Nanobody substitutions against TsaE

The target is the tRNA threonylcarbamoyladenosine biosynthesis protein TsaE from the Patescibacteria group, possibly one domain of it: MYTVYIMHEVISNSPEETQKYAERIVQALAQIKGTRGTGTIVALQGNLGAGKTVFVKGVAQALGIKETITSPTFVIEKKYTLPAQASWKNLIHIDAYRLESEDELNTLDWSYIATDPNNLIMLEWPEQVGRGVPDRAVWIEFEVVDDTTRKLHIPTSIKLD

The starting nanobody, numbered sequentially along its chain, is: EVQLQESGGGLVQAGGSLRLSCAASGSIFRIIAAGWYRQAPGKQREVVAVIGSRGITNYVDSVKGRFTISRDNAKNTVYLQMNSLKPEDTAVYYCNVYVKSGGRHDEWGKGTLVTVSS

This is the structural model for those sequences.
């Protein structure tokens, strides 16, 4: 049994709303970053097309990234250097779909990446690497309601103002 | 070099079923992960279903409950069982496999047409 989360639910009716939630969430994470001394890991769980990559685009936009954000499914990991004023130095986007096990996280230098407080990590397909996801990770669950509507389930420790 | 042969496409009435197969052949290799993608006329290619090395599957919401991806490692074959087909499922379906053959790389099938009539 991993961390028991107390979650709340928000409704998004468009990709733009999902990205606004992403901005609010990353701002909240930045407020608590200095108290941890370790990397910030956001685990993104949900069906294909449920908005996980749209969320990462929102995070990237909020942090000042100009590059086009695409899913790293085929390359497994993408690292983006953040502007000097951002709360983190790097955004690391990982899609674990193509990993064979949690042990394969080591091929990405995971222990080094996950413990570096300069890193904000977006991890898609976290269920593939199970025990490799630290208990401190922030889990966001994406649910498709209909063609335009998604539900995001977010830990109550994340204050959305 | 790994080559893919897709089969099982065709014309089917709405509500019907088809089973797509994607057989991989070549020098010594193994399939790490696989997926089915589709491209309808005038649209971009979209992912339909994926299956990982541990057999964990995921589906786009529009096909969940109707389509089932599976794999047979002994035959190096990936399947897509498509039930309760709808006209909007009409597309060219492409198999993708992520293989280890020395290094790791993707292989793509040439595609098989599925037409669902109303």
């Amino acid at each position: 049994m991993y961390t028991v989360y107390i979650m709340h639910e928000v409704i998004s009716n468009s990709p733009e709303e999902t990205q606004k939630y992403a901005e609010r969430i990353v701002q909240a994470l930045a407020q608590i970053k200095g108290t941890r001394g370790t990397g910030t890991i956001v685990a993104l769980q949900g069906n294909l097309g449920a908005g996980k990559t749209v969320f990462v685009k929102g995070v990237a936009q909020a942090l000042g990234i100009k590059e086009t954000i695409t899913s790293p499914t085929f390359v497994i990991e993408k690292k983006y250097t953040l502007p000097a004023q951002a709360s983190w130095k790097n955004l690391i986007h990982i899609d674990a779909y193509r990993l064979e096990s949690e042990d394969e996280l080591n091929t990405l230098d995971w222990s080094y990446i996950a413990t570096d407080p300069n890193n904000l990590i977006m991890l898609e397909w976290p269920e593939q690497v199970g025990r490799g996801v630290p208990d401190r990770a922030v889990w966001i669950e994406f649910e498709v309601v209909d063609d335009t509507t998604r539900k995001l389930h977010i830990p109550t420790s994340i204050k959305l103002d | 070099e790994v080559q893919l042969q897709e089969s099982g496409g065709g014309l089917v009435q709405a509500g019907g079923s088809l089973r797509l197969s994607c057989a991989a052949s070549g020098s010594i290799f193994r399939i790490i992960a696989a997926g089915w993608y589709r491209q309808a006329p005038g649209k971009q290619r979209e992912v339909v279903a994926v299956i990982g090395s541990r057999g964990i599957t995921n589906y786009v919401d529009s096909v969940k409950g109707r389509f089932t991806i599976s794999r047979d490692n002994a035959k190096n074959t990936v399947y897509l069982q498509m039930n309760s087909l709808k006209p909007e499922d009409t597309a060219v379906y492409y198999c993708n496999v992520y293989v280890k053959s020395g290094g790791r790389h993707d292989e793509w099938g040439k595609g098989t047409l599925v037409t669902v009539s109303s």

None of these binders has been made or tested, and all structures and binding effects are computed predictions.

The first candidate carries S53->T in CDR2. The binder's S53 rests against target E100 and hydrogen bonds to its backbone. The predicted effect of S53->T is that binding gets weaker. The complex cannot be modelled reliably, so there are no new contacts to read. Threonine keeps the hydroxyl but adds a methyl beside it, which may be awkward so close to the target's main chain. The starting design remains the template, the best design so far and the one that receives the next substitution.

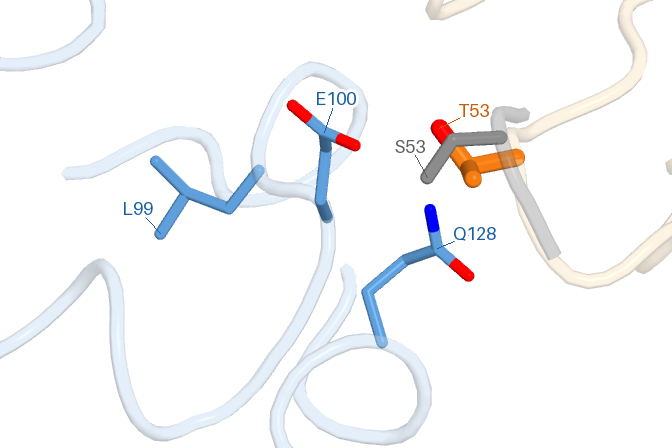
Binder S53->T near target L99, E100 and Q128, with the old side chain in gray, the new one in orange and target residues in blue. Each close-up shows one of several predicted models, with close polar atoms joined by dashes; the text goes by what most predictions agree on, which may be fewer bonds.

Next door, G52->S adds a side chain where the binder's glycine only grazes target Y97. Following G52->S, the complex is predicted to be more stable. The serine lies against Y97 and hydrogen bonds to target Q128, although binder I56 loses its contact with Q128. A small polar group probably fills unused space and finds a partner there. S52 joins the template.

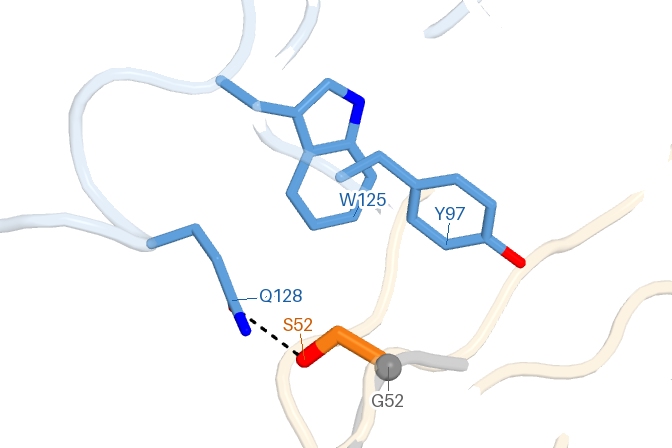
Binder G52->S with target Y97, W125 and Q128.

In CDR3, Y98->L replaces a binder tyrosine that leans on the target's R98. With Y98->L introduced, predicted affinity falls. No dependable binding arrangement emerges for this candidate. An aromatic ring is a good surface for an arginine to lie along, but without a usable structure the cause of the loss stays open. The template keeps Y98.

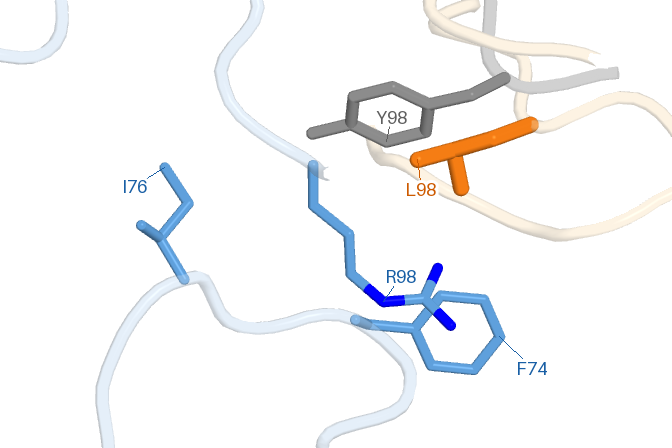
Binder Y98->L with target F74, I76 and R98.

R30->F changes a CDR1 arginine that forms a salt bridge with target E100. The computed outcome is a destabilized complex. The phenylalanine hardly reaches E100. Elsewhere, binder S53 gains hydrogen bonds to the backbone of target L99 and E100, and binder D61 gains one to target N47. Contacts are lost between binder Y37 and target F74, binder S52 and target Y97, and binder N58 and the backbone of target L48. The simplest reading is that a hydrophobic ring cannot replace a positive charge beside a glutamate. R30 stays.

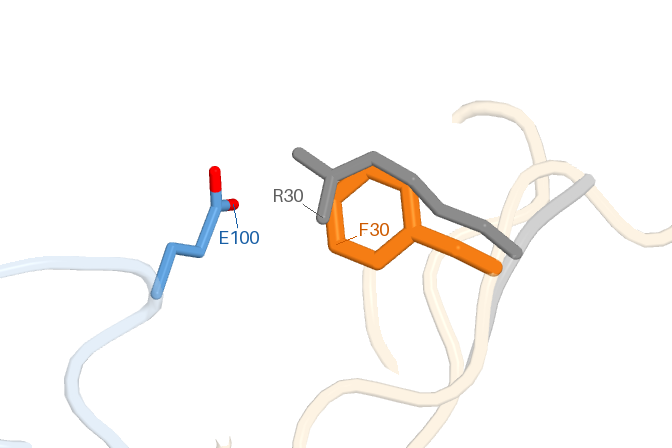
Binder R30->F with target E100.

T57->R lengthens a CDR2 residue that makes only glancing contact with target W125. Swapping in arginine is expected to leave the nanobody about as good a binder as the template. R57 finds no lasting partner, while binder Y37 loses target F74 and binder K64 loses a hydrogen bond to target N47. The added charge seems to sit too far from the target to be useful, and it is not carried forward.

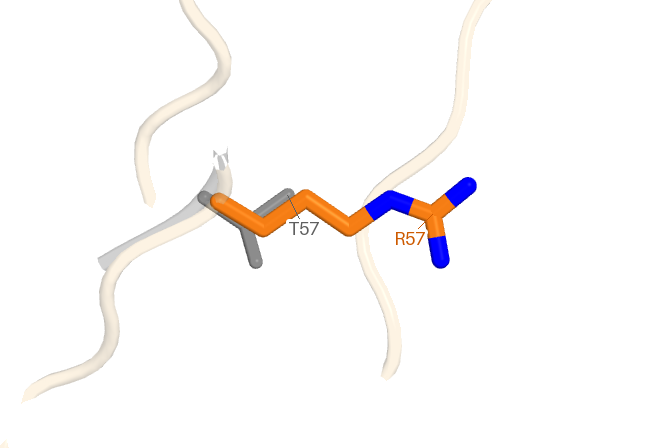
Binder T57->R, with no target residue close enough to be drawn.

Y98->V puts a short, branched side chain in place of the binder ring that lies against target R98. Within the binding region, this substitution has a roughly neutral influence on predicted binding. Valine still contacts R98, and binder K100 gains a salt bridge with target E100. The S53 bonds gained with R30->F appear again, as do the losses at binder Y37, S52 and N58. A ring is thus apparently not essential here, though the contacts do not explain why valine is tolerated and leucine is not. The template is unchanged.

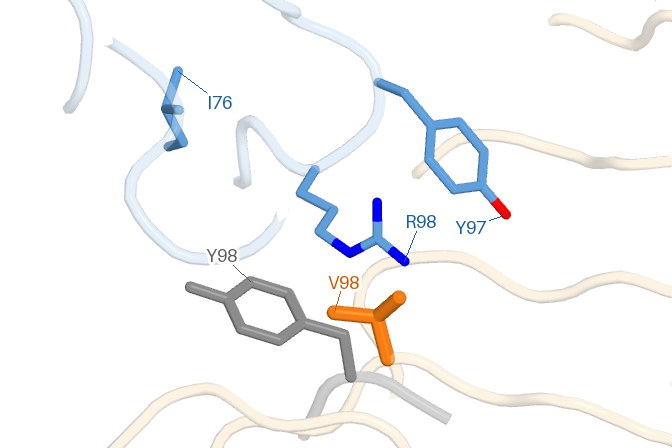
Binder Y98->V with target I76, Y97 and R98.

A34->Y enlarges a CDR1 residue whose backbone hydrogen bonds to target Y97. The expected effect is that binding gets much weaker. The candidate cannot be placed on the target with any certainty. A main-chain bond needs a close approach, and a bulky ring may prevent that or disturb the nanobody's own packing. Alanine is retained.

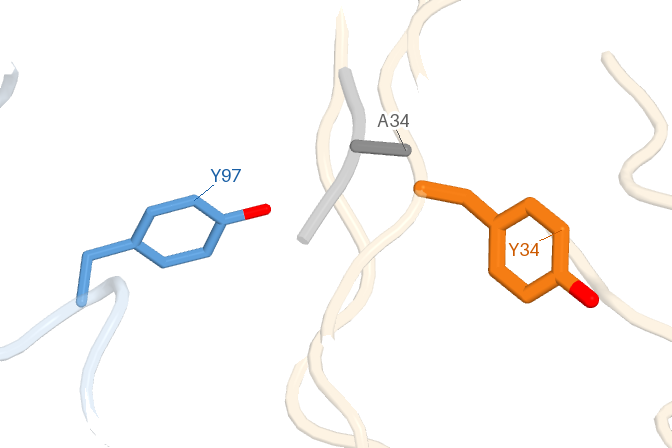
Binder A34->Y with target Y97.

N96->Y alters a CDR3 asparagine that, in the current template, just brushes target F74 and R98. Following N96->Y, the modelled complex is about equally stable. The tyrosine both lies against target R98 and hydrogen bonds to it. The surrounding gains and losses match those seen with R30->F, so they may reflect a slightly different seating of the binder more than any one side chain. The added contact brings no net predicted benefit, and N96 stays.

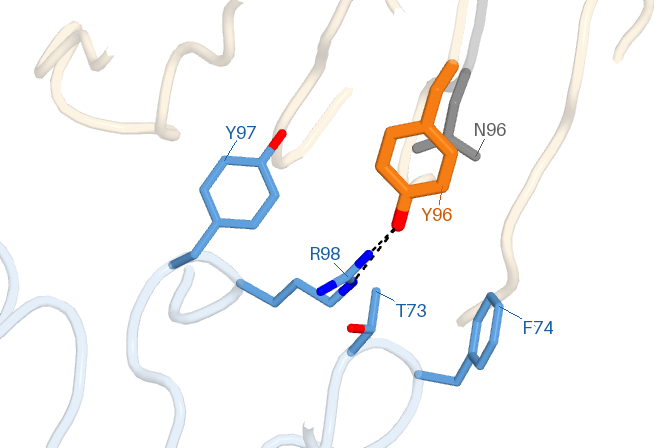
Binder N96->Y with target T73, F74, Y97 and R98.

V50->L extends a CDR2 side chain that sits against target L48, Y97 and W125. With leucine introduced, predicted affinity rises. The partners are the same as before, so the likely gain is in fit: a slightly longer aliphatic chain can fill this hydrophobic patch more completely. L50 enters the template alongside S52.

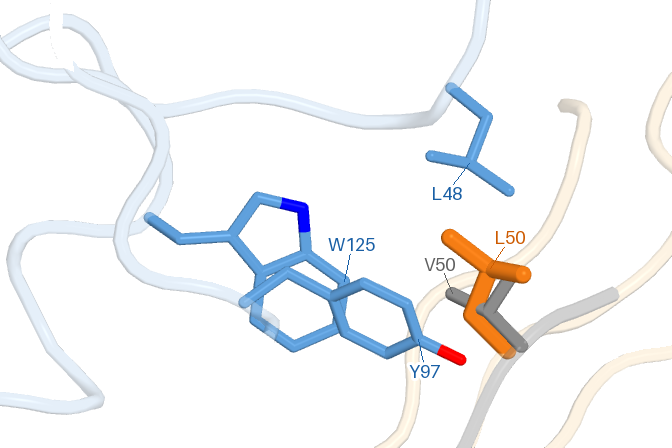
Binder V50->L with target L48, Y97 and W125.

Y98->R exchanges the binder tyrosine resting on target R98 for an arginine. The predicted outcome is to destabilize the complex. The new arginine keeps that contact, hydrogen bonds to the backbone of target R98 and forms a salt bridge with target E104. Binder L50 and I56 gain backbone bonds to target Y97, and binder N58 bonds to target N47. However, binder A33 and A34 both lose Y97, and binder L50 loses target W125. The new polar contacts appear to come at the cost of the fit at the center of the site. Y98 is kept.

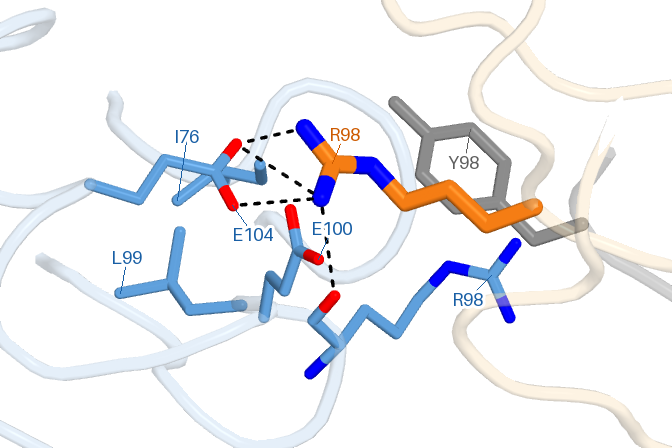
Binder Y98->R with target I76, R98, L99, E100 and E104.

N58->K replaces a CDR2 asparagine that hydrogen bonds to the backbone of target G46 and L48 and contacts target N47, L48 and W125. Swapping in lysine is expected to make the nanobody a much stronger binder. K58 gives up the bond to L48, keeps the other contacts and adds a salt bridge with target E127. Binder Y59 also gains a backbone hydrogen bond to target N47. Lysine plausibly suits this spot because its hydrocarbon stem can lie along L48 and W125 while its charged tip reaches the glutamate, which seems to outweigh the like charge of target K52 nearby. K58 becomes part of the template.

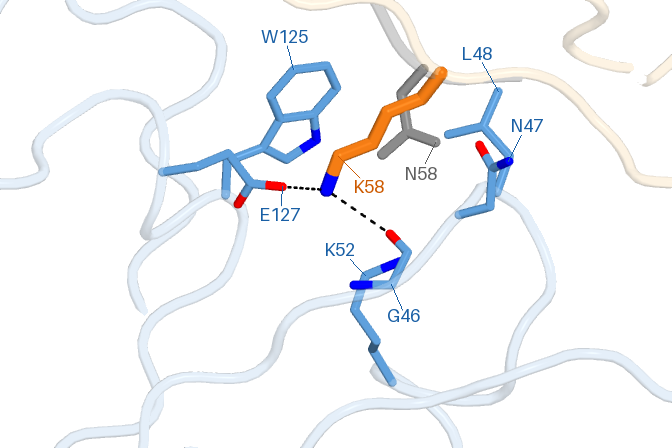
Binder N58->K with target G46, N47, L48, K52, W125 and E127.

S53->L changes a binder serine that now hydrogen bonds to target Q128 as well as touching target E100 and bonding to its backbone. This substitution strongly disfavors binding in the prediction. Leucine still touches E100 but makes neither hydrogen bond, and binder I56 regains contact with Q128. A larger, nonpolar side chain probably leaves the target's polar groups without a partner. The template keeps serine.

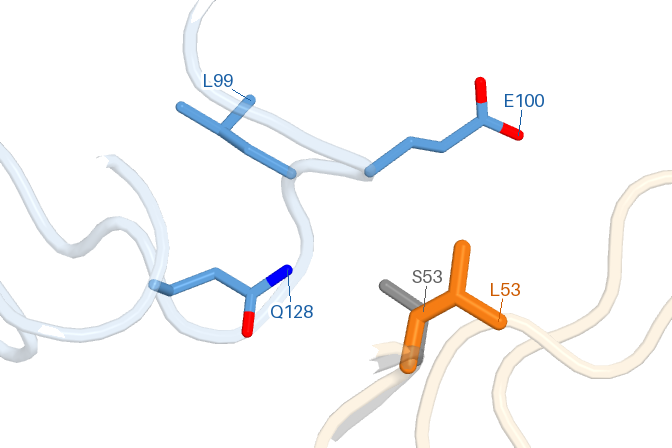
Binder S53->L with target L99, E100 and Q128.

S53->T is then tried on the current template, again replacing the serine that bonds to target Q128 and the E100 backbone. The predicted effect is weaker binding. This time a structure is available, and threonine touches E100 with both hydrogen bonds gone. Together with the leucine result, this suggests that the position needs a hydroxyl on a side chain small enough to orient it freely. S53 stays.

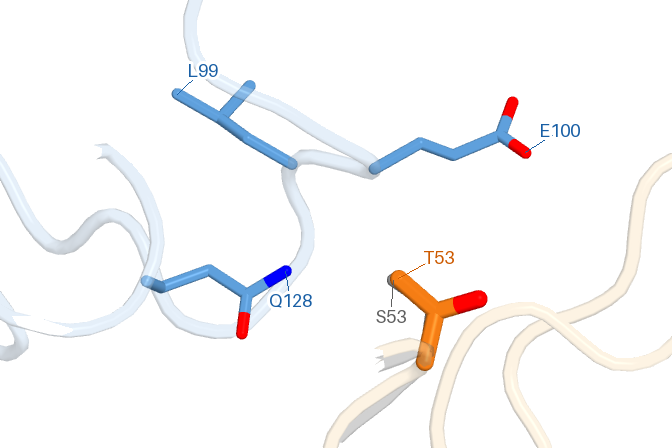
Binder S53->T on the later template, with target L99, E100 and Q128.

Y98->W offers target R98 a larger ring than the binder tyrosine it lies against. Following Y98->W, the complex is predicted to be less stable. Tryptophan keeps the contact and adds a hydrogen bond to the backbone of target R98, so the contacts do not account for the loss. None of the replacements tried here improves on tyrosine, which remains in the template.

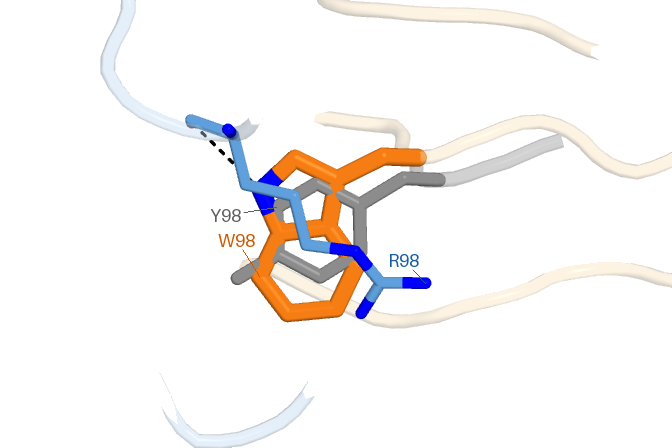
Binder Y98->W with target R98.

I32->Y replaces a CDR1 isoleucine that sits against target E100. With tyrosine introduced, computed affinity falls. The ring only skims target R98, E100 and E104, and binder R104 loses its salt bridge with E100. The larger residue seems to unsettle this charged cluster without making a firm contact of its own. I32 is retained.

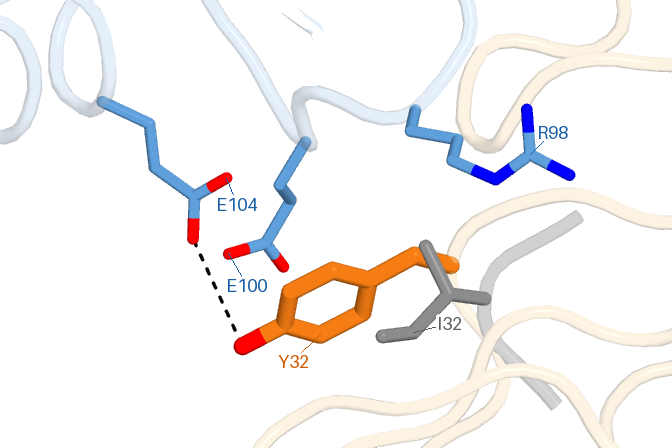
Binder I32->Y with target R98, E100 and E104.

A33->P changes the adjacent binder alanine, which contacts target Y97. The predicted outcome is to stabilize the complex. Proline keeps Y97 and also reaches target R98, while binder S53 no longer rests against target E100. The compact ring adds nonpolar surface and may also steady the backbone next to binder A34, which bonds to Y97. P33 is carried into the template.

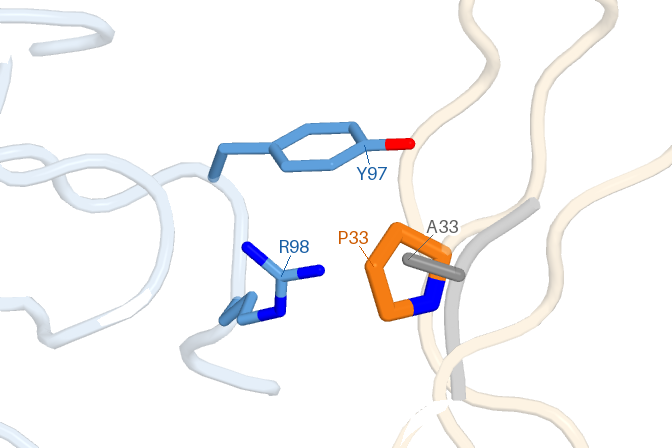
Binder A33->P with target Y97 and R98.

K58->S shortens the binder lysine that pairs with target E127, bonds to the backbone of target G46 and lies along target N47, L48 and W125, near target K52. Swapping in serine is expected to leave a much weaker binder. S58 hydrogen bonds to N47 and the L48 backbone and still touches L48 and W125, but the salt bridge and the G46 bond are gone. Relief from the nearby like charge does not appear to compensate. As with asparagine, a short neutral residue falls behind lysine, which points to the value of reach and charge. K58 stays.

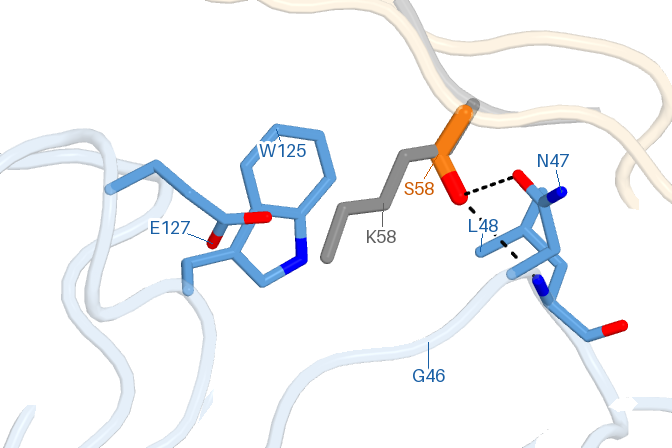
Binder K58->S with target G46, N47, L48, W125 and E127.

The best design overall combines A33->P, V50->L, G52->S and N58->K. It is predicted to bind much more strongly than the starting nanobody, and its interface is modelled with confidence.

Its sequence is: EVQLQESGGGLVQAGGSLRLSCAASGSIFRIIPAGWYRQAPGKQREVVALISSRGITKYVDSVKGRFTISRDNAKNTVYLQMNSLKPEDTAVYYCNVYVKSGGRHDEWGKGTLVTVSS

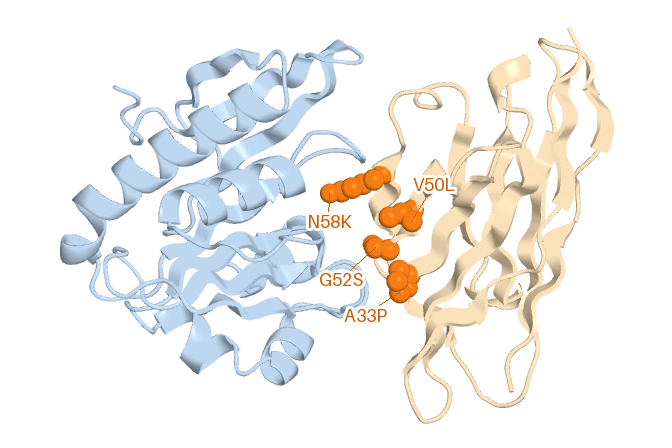
The whole final complex, with the target in pale blue, the binder in pale orange and the side chains that differ from the start as orange spheres.

The predictions favor a close, mostly nonpolar fit over target L48, Y97 and W125, with leucine at binder position 50, proline at 33 and a small residue at 34 whose backbone can bond to Y97. Beside this patch they favor a long, positive side chain at binder position 58 that reaches target E127, and serines at 52 and 53 that bond to target Q128, with S53 also holding the E100 backbone. The target's acidic E100, E102 and E104 are met by binder R30, R54 and R104, although only R30 was varied. Target R98 is met by binder D106 and Y98, with valine about as good at 98.

The predictions argue against large rings at binder positions 30, 32 and 34, threonine or leucine at 53, a short neutral residue at 58, and leucine, arginine or tryptophan at 98. Arginine at 57 and tyrosine at 96 offer no clear advantage. On this surface, modelled binding improves with modest additions that preserve the central fit, and a new hydrogen bond or salt bridge is not enough when that fit is disturbed.